Substitutions in a minibinder against a CENP-V/GFA domain protein

The target is a CENP-V/GFA domain-containing protein from Roseobacteraceae: MALDVSGKCMCGAVSYSASVAEPELGACHCSMCRRWSGGVYLGVAIKPDAIRFEGNDNIQVFKSSPWAERAFCKTCGSNLYYRVTAPGEHHGIYHIGAGTMDDQKGLTLSQQLFIDQKPSGYSFAETTTDLTQAQVEALFGGAAET

The starting design is a minibinder of 88 residues: GSKRLSREDRRELVQMAVRLALKLAEKGDKEAAEMLREVRKKYFHALEGGAEGLEKLKEEVLEAARYLGEDPDEYRRKVERIIRSVRQ

Predicted starting complex, target first:
């Protein structure tokens, strides 16, 4: 069952409403996500036709690789999403930062990506599906495919 | 009606898909690359597509297993159990 969510940046200049088909959190431990977020990136995958933004003029996009972009609010700096731009089955999917959501009720941590890059100083208590970089690239190659 | 995939069933599907995807990527010939694209596609659709999507994933998983020289019956049993779970 899909979960309806809403969220915003810290200052409110950007907001969104969305329908989450799979109400699960994914943790990304890759070095880019860690540099970007200052820690682990907890994201929710949302199809491009299932999210609507308000305040688009306040969204600054950074093309973080040939395959993906990251976005933040120009005014307050809140990170908003990472979005797949590579062609393929994942094209256009948003990974909304869970911290921007007004209410995370109903979301459960279910997977950790790039587990081989996770810093050793912490762990999540939840039982998760953990994928190494090689496994992520093998299964989701549209985001990393050449 | 079909039920949504349980968290445990999703975990089993991703582990199966990852195993096959890694082996197909390692093999690397043109047929393996085509099967890899199909495994990725069918896996993504199966997460949304109910029993019908799972049936299509099953066909692709069995074809990939045979090509890789793995036991297709092990994969068949796993996917068919999940299909039954979704149909209940």

The site centres on a target helix carrying Gln135, Ala138 and Leu139, beside the strand residues Thr129 and Leu131. The binder's first helix lays Val14, Val18, Ala21 and Leu22 along this surface, while its Arg10 forms salt bridges with target Glu22 and Glu24. From the binder's second helix, Arg40 hydrogen-bonds to the backbone of target Glu137 and Ala138, Tyr43 rests on target Leu139, Phe44 meets target His90, and Glu48 pairs with target Lys47. All structures and effects on binding described here are computed predictions, not laboratory measurements.

The first design is R4K+E48D, and computed binding stays about level with the start. Binder Arg4, in a loop, only grazes the target, whereas Lys4 hydrogen-bonds to the backbone of target Ala21 and pairs with target Glu22. Binder Asp48 keeps the salt bridge to target Lys47 despite its shorter reach. The added contacts bring no clear benefit, and the starting design is kept.

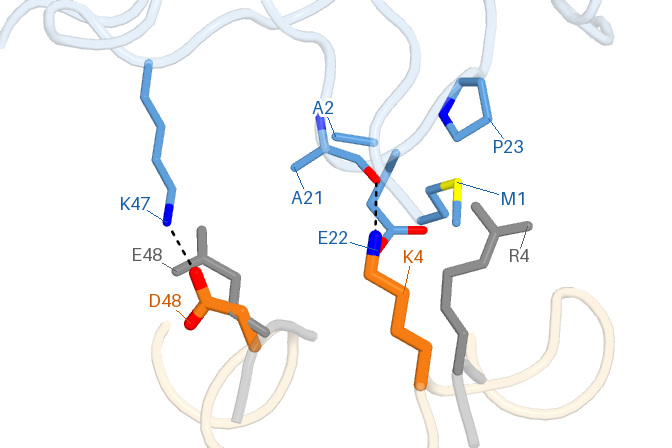
R4K+E48D near target Ala21, Glu22 and Lys47, with old side chains in gray, new ones in orange and target residues in blue. Throughout, dashed lines are the polar contacts of just the one model drawn; the description keeps to bonds found in a majority of the models.

With A21Y+F44L, computed binding goes down sharply. Binder Ala21 had rested against target Ala138, and binder Phe44 against target His90. The variant cannot be placed reliably, so its contacts are unknown. Tyrosine may be too large for the space an alanine filled, or leucine may be a poor replacement for the ring. Neither is kept.

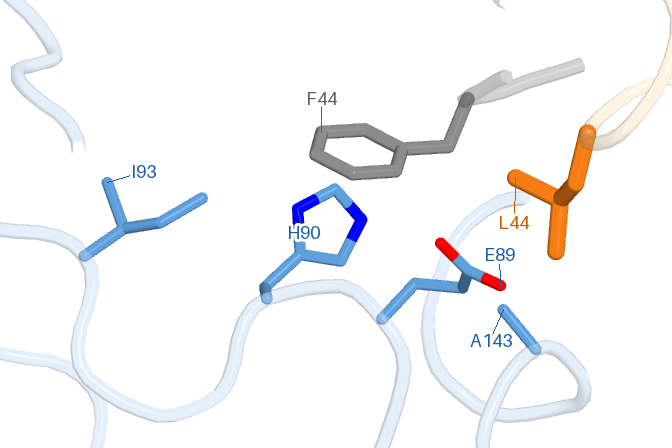
F44L beside target Glu89, His90 and Ile93.

K3R+R4K leaves computed binding essentially unchanged. Binder position 3 has no lasting contact with either side chain, and position 4 only brushes the target, now at Met1 alone. Exchanging one positive residue for another in this peripheral loop seems to matter little, and the start remains the best design so far.

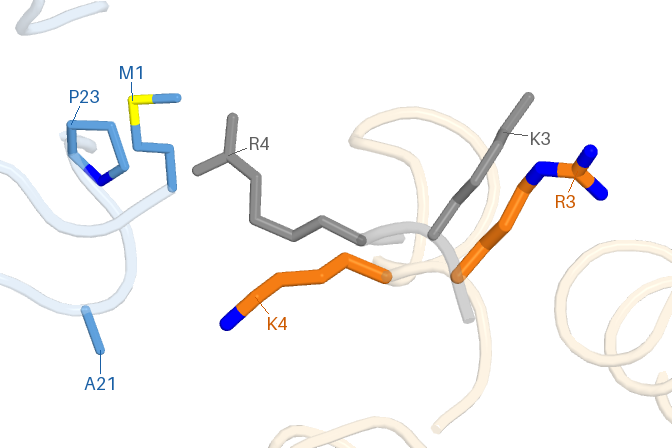
K3R+R4K with target Met1, Ala21 and Pro23.

Next is L22V+A25V, and computed binding goes up. On the binder's first helix, Leu22 had touched target Ala134, Gln135 and Ala138, of which Val22 keeps only Gln135. Binder Ala25 had no persistent contact, but Val25 reaches target Ala138, and binder Phe44 also picks up target Glu89. The valines may spread the nonpolar contact further along the target helix, though their separate shares are unknown. Both are carried forward.

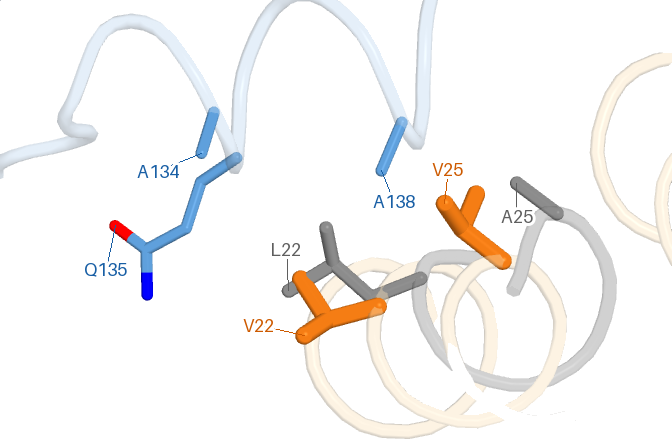
L22V+A25V along target Ala134, Gln135 and Ala138.

Adding K30R+H45R makes no appreciable difference to computed binding. Binder position 30, on the second helix, stays out of steady contact. At binder position 45, a hydrogen bond to target Glu89 becomes a salt bridge, but the bridge from binder Glu48 to target Lys47 is lost and some nonpolar contacts shift. Gains and losses may cancel, and the pair is not kept.

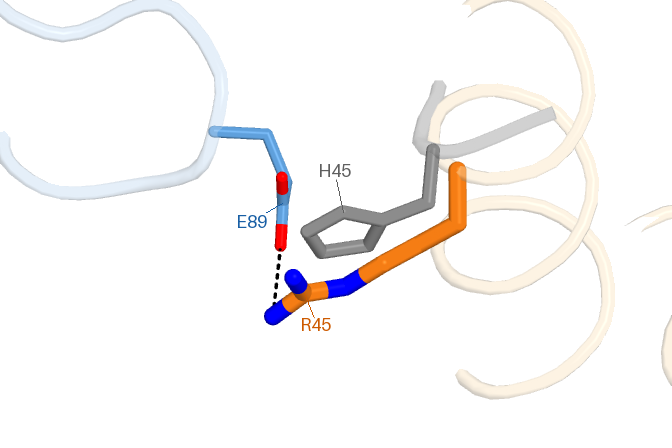
H45R next to target Glu89.

For V14L+Q15L+E48D, computed binding goes up against the best design so far. Binder Val14 had leaned on target Thr129, and the longer Leu14 reaches target Leu131 instead. Binder Leu15 now covers that threonine, which Gln15 hardly reached, and binder Arg11 gains a hydrogen bond to it. Binder Asp48 still pairs with target Lys47. Better nonpolar coverage of the target strand is a plausible cause, especially as E48D was earlier part of a neutral design, but no substitution is tested alone. All three are carried forward.

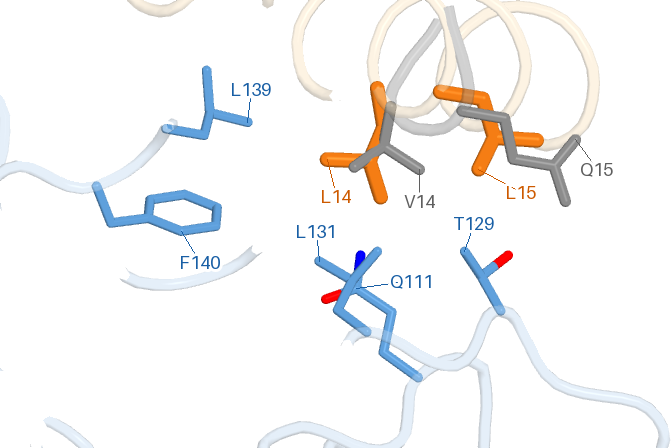
V14L+Q15L with target Thr129, Leu131 and Leu139.

V25Y+R40K sends computed binding down. Binder Tyr25 makes only glancing contact with target Ala138, where valine had sat against it. Binder Arg40 had hydrogen-bonded to the backbone of target Glu137, Ala138 and Leu139, while Lys40 keeps only its packing against that leucine. Arginine's broad guanidinium group can serve several carbonyls at a helix end in a way lysine's single amine matches poorly. Either loss could explain the decline, and both substitutions are dropped.

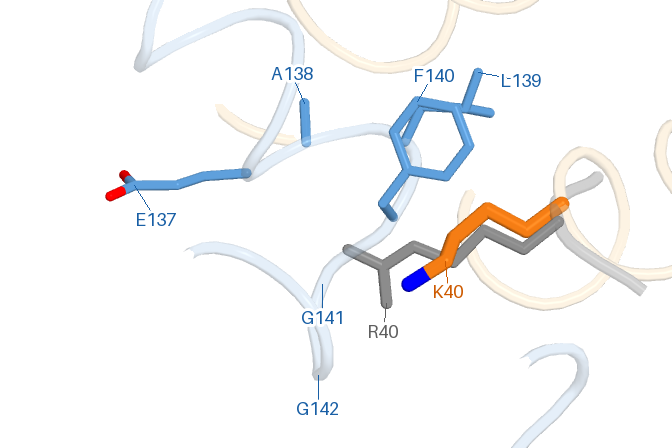
R40K beside target Glu137, Ala138 and Leu139.

The design L15A+A21L+V22I takes computed binding down a long way. Binder Ala15 no longer reaches target Thr129, and the hydrogen bond from binder Arg11 goes too. Binder Leu21 still touches target Ala138 and Leu139, and binder Ile22 adds target Ala134, but binder Ala17 and Val25 lose their contacts with that helix. Extra bulk at position 21 may prop the helices apart, on top of the loss at the strand. The design is set aside.

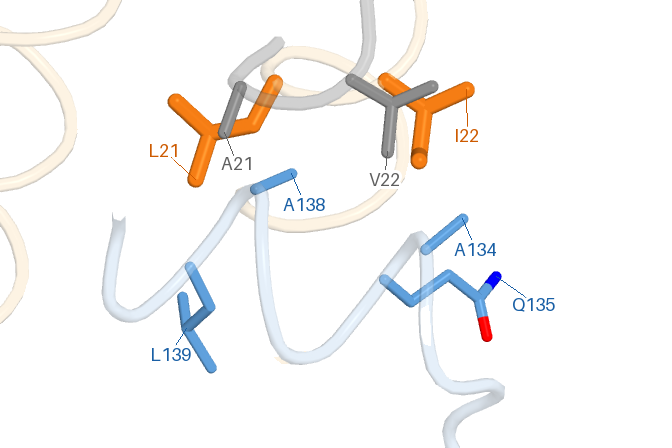
A21L+V22I with target Ala134, Gln135, Ala138 and Leu139.

With L14P+A17R+D48A, computed binding goes down steeply, and no dependable bound arrangement emerges. Binder Leu14 had met target Leu131, binder Ala17 target Leu139, and binder Asp48 target Lys47. Each change has a possible cost: proline disrupts a helix, arginine puts a long charged chain against a leucine, and alanine cannot form a salt bridge. None is kept.

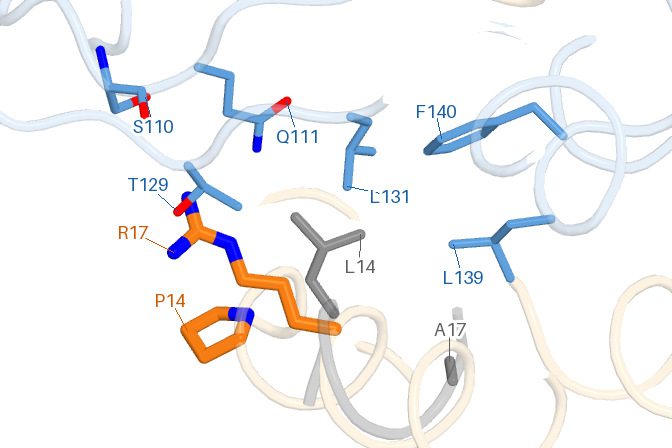
L14P+A17R laid onto the earlier design's pose, near target Thr129, Leu131 and Leu139.

R10K+A17I+A21I follows, and computed binding goes far down. Binder Lys10 keeps the salt bridges to target Glu22 and Glu24 but loses arginine's packing against the former. Binder Ile17, though larger than alanine, only skims target Leu139, while binder Ile21 still meets target Ala138 and Leu139. These modest changes do not explain so large a fall, although branched side chains may fit poorly where the helices approach closely. The best design so far stands.

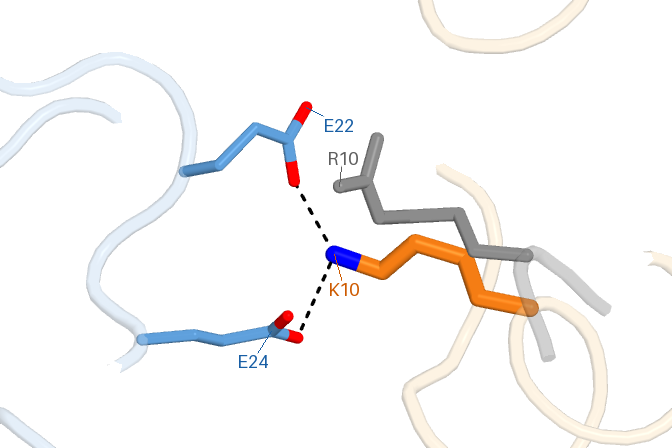
R10K with target Glu22 and Glu24.

Under L15I+A21L+F44N, computed binding again goes down heavily. Binder Ile15 fails to hold target Thr129 as leucine did, suggesting that shape matters there as well as hydrophobicity. Binder Asn44 keeps target Glu89 but loses His90. Binder Leu21 retains its partners, yet binder Ala17 comes off target Leu139, as in the other design containing A21L, and binder Val18 comes off target Leu131. The losses span both binder helices, and the substitutions are discarded.

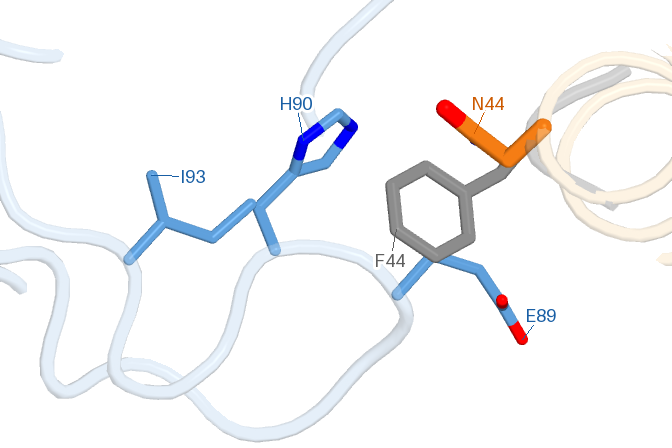
F44N beside target Glu89, His90 and Ile93.

A17L+A21G brings computed binding down by a wide margin. Both binder alanines had lain against target Leu139, and Ala21 against target Ala138 as well. Now binder Leu17 has only faint contact with the leucine, and binder Gly21 with the alanine. Enlarging one position apparently does not make up for emptying the other, and glycine may also loosen the helix. Both alanines stay.

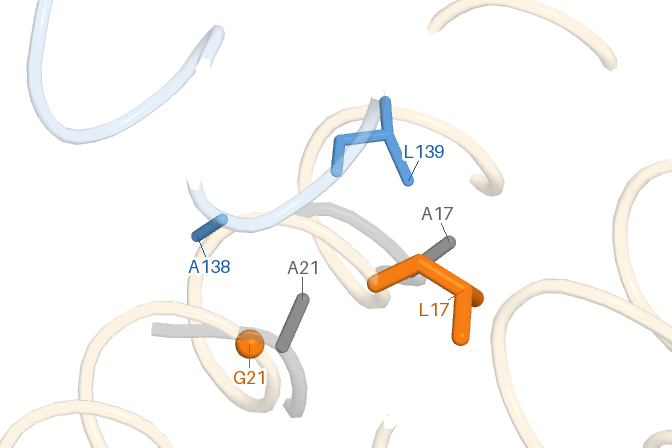
A17L+A21G facing target Ala138 and Leu139.

With A21S+K30R+E52R, computed binding holds about steady. Binder Ser21 keeps alanine's contacts with target Ala138 and Leu139, and binder Val22 gains one with target Ala138. Binder positions 30 and 52, on the second and third helices, make no sustained contact before or after. Serine seems small enough to be tolerated, but the design offers no advance and is not adopted.

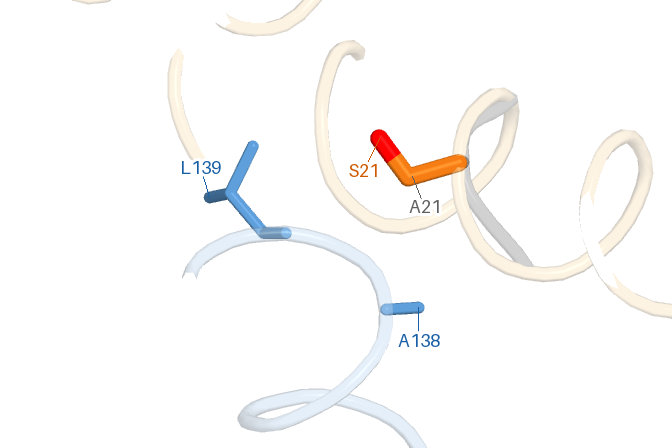
A21S facing target Ala138 and Leu139.

Y43M+F44Y+D48Y, all on the binder's second helix, drives computed binding strongly down. Binder Met43 scarcely reaches target Leu139, which the tyrosine ring had covered. Binder Tyr44 adds a hydrogen bond to the backbone of target Glu89 and a contact with target Ile93. Binder Tyr48 lies against target Lys47 but cannot pair with its charge. The losses at 43 and 48 may outweigh anything gained at 44, and the set is dropped.

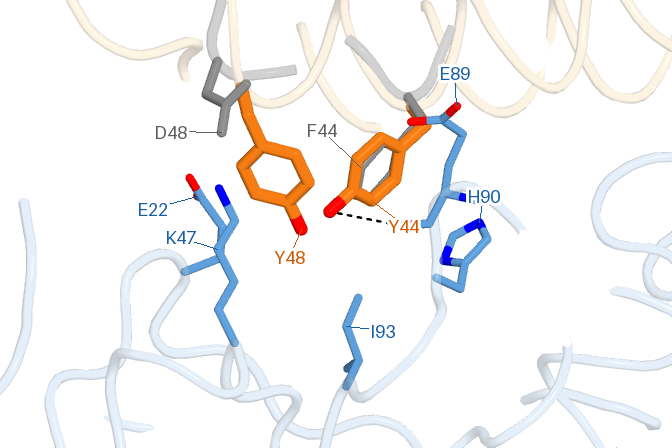
F44Y+D48Y with target Lys47, Glu89, His90 and Ile93.

For R10D+A21F+L36V, computed binding goes down sharply, leaving the binder's placement uncertain. Binder Asp10 would put a negative charge where arginine had paired with target Glu22 and Glu24, and binder Phe21 would need room for a ring against target Ala138 and Leu139. Binder Leu36 had only slight contact with target Ala138, so its role is harder to judge. Nothing is carried forward.

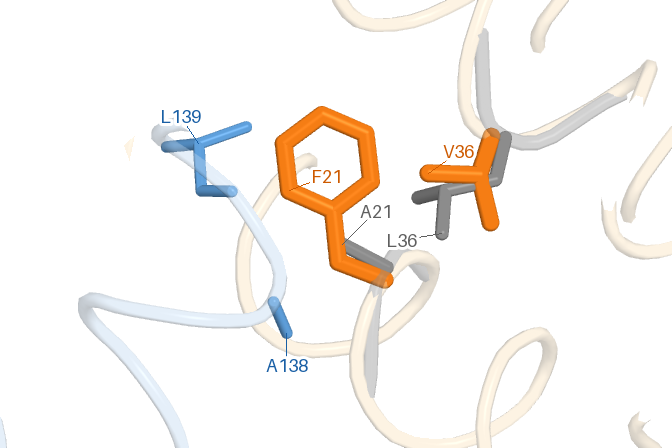
A21F+L36V laid onto the earlier design's pose, with target Ala138 and Leu139.

R11I+A21R also sends computed binding far down, with no trustworthy complex to inspect. Isoleucine's side chain cannot replace the hydrogen bond from binder Arg11 to target Thr129. Binder Arg21 would bring both bulk and charge to the nonpolar side chains of target Ala138 and Leu139. Either could be responsible, and neither is retained.

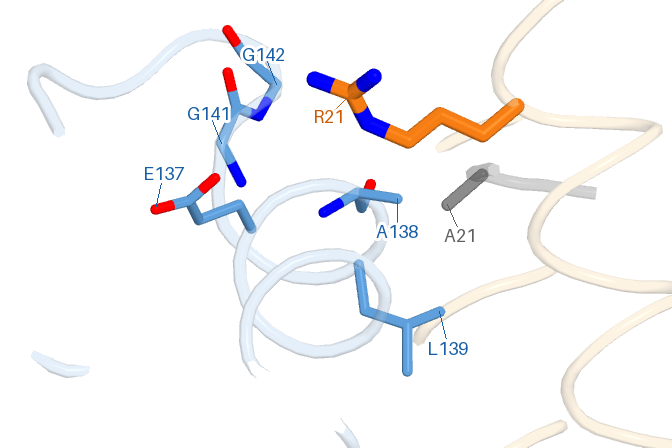
A21R near target Glu137, Ala138 and Leu139.

With L14A+A21G+Y43A, computed binding goes down greatly, and the new contacts cannot be read with confidence. Every substitution trims a contacting side chain: binder Leu14 from target Leu131, binder Ala21 from target Ala138 and Leu139, and binder Tyr43 from target Leu139. Too little nonpolar surface probably remains to seat the binder. The best design so far is unchanged.

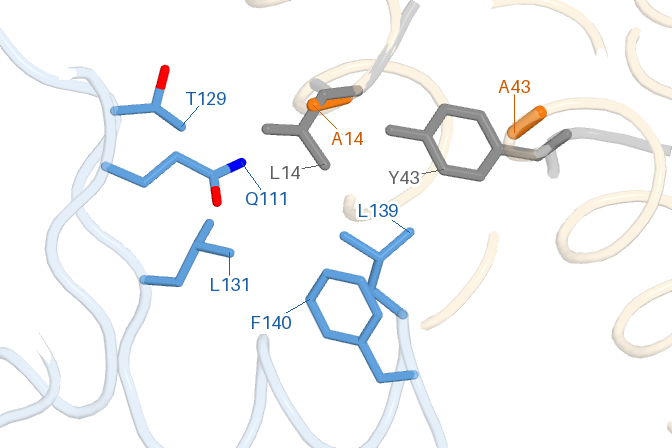
L14A+Y43A with target Thr129, Leu131, Leu139 and Phe140.

A21R+R40A takes computed binding steeply down, and the bound position is again unresolved. Binder Ala40 cannot supply arginine's hydrogen bonds to the backbone of target Glu137, Ala138 and Leu139. An arginine at binder position 21 does not rescue the design, and may crowd the spot where alanine met the target helix. The pair is not kept.

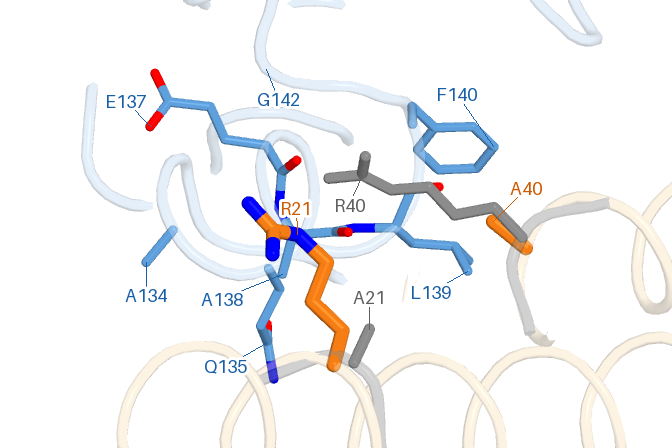
A21R+R40A laid onto the earlier design's pose, beside target Glu137, Ala138 and Leu139.

The best design overall carries V14L+Q15L+L22V+A25V+E48D. Its computed binding is up from the start, and its interface is predicted with confidence.

Its sequence is: GSKRLSREDRRELLLMAVRLAVKLVEKGDKEAAEMLREVRKKYFHALDGGAEGLEKLKEEVLEAARYLGEDPDEYRRKVERIIRSVRQ

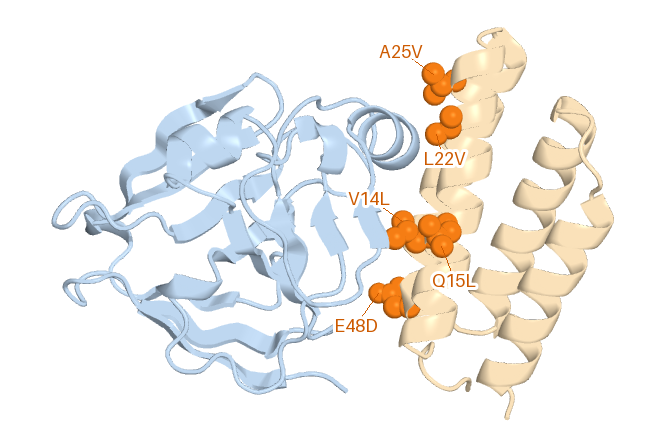
The whole final complex, with the target in pale blue, the binder in pale orange and the side chains that differ from the start as orange spheres.

Against this target, the predictions favor a nonpolar helical face with side chains sized to the surface opposite, although substitutions came in groups and each position's role is an inference. Leucines at binder positions 14 and 15 cover target Leu131 and Thr129, and binder Val18 spans the target strand and helix. Valines at binder positions 22 and 25 follow target Gln135 and Ala138. Binder positions 17 and 21, close against the target helix at Leu139, appear to need small side chains, with alanine at both or serine at 21.

Around that face, the predictions favor keeping binder Arg40 for the backbone at the end of the target helix, and the rings of binder Tyr43 and Phe44 for target Leu139 and His90. They also favor binder Arg10 opposite target Glu22 and Glu24, binder Arg11 at target Thr129, and either acidic residue at binder position 48 opposite target Lys47. Charge-preserving swaps at binder positions 3, 4 and 30 offer little. The changes to avoid, on this computed evidence, are bulk at binder positions 17 or 21, glycine or proline in the contacting helix, trimming the nonpolar contacts at 14, 15, 43 and 44, and removing or reversing the paired charges.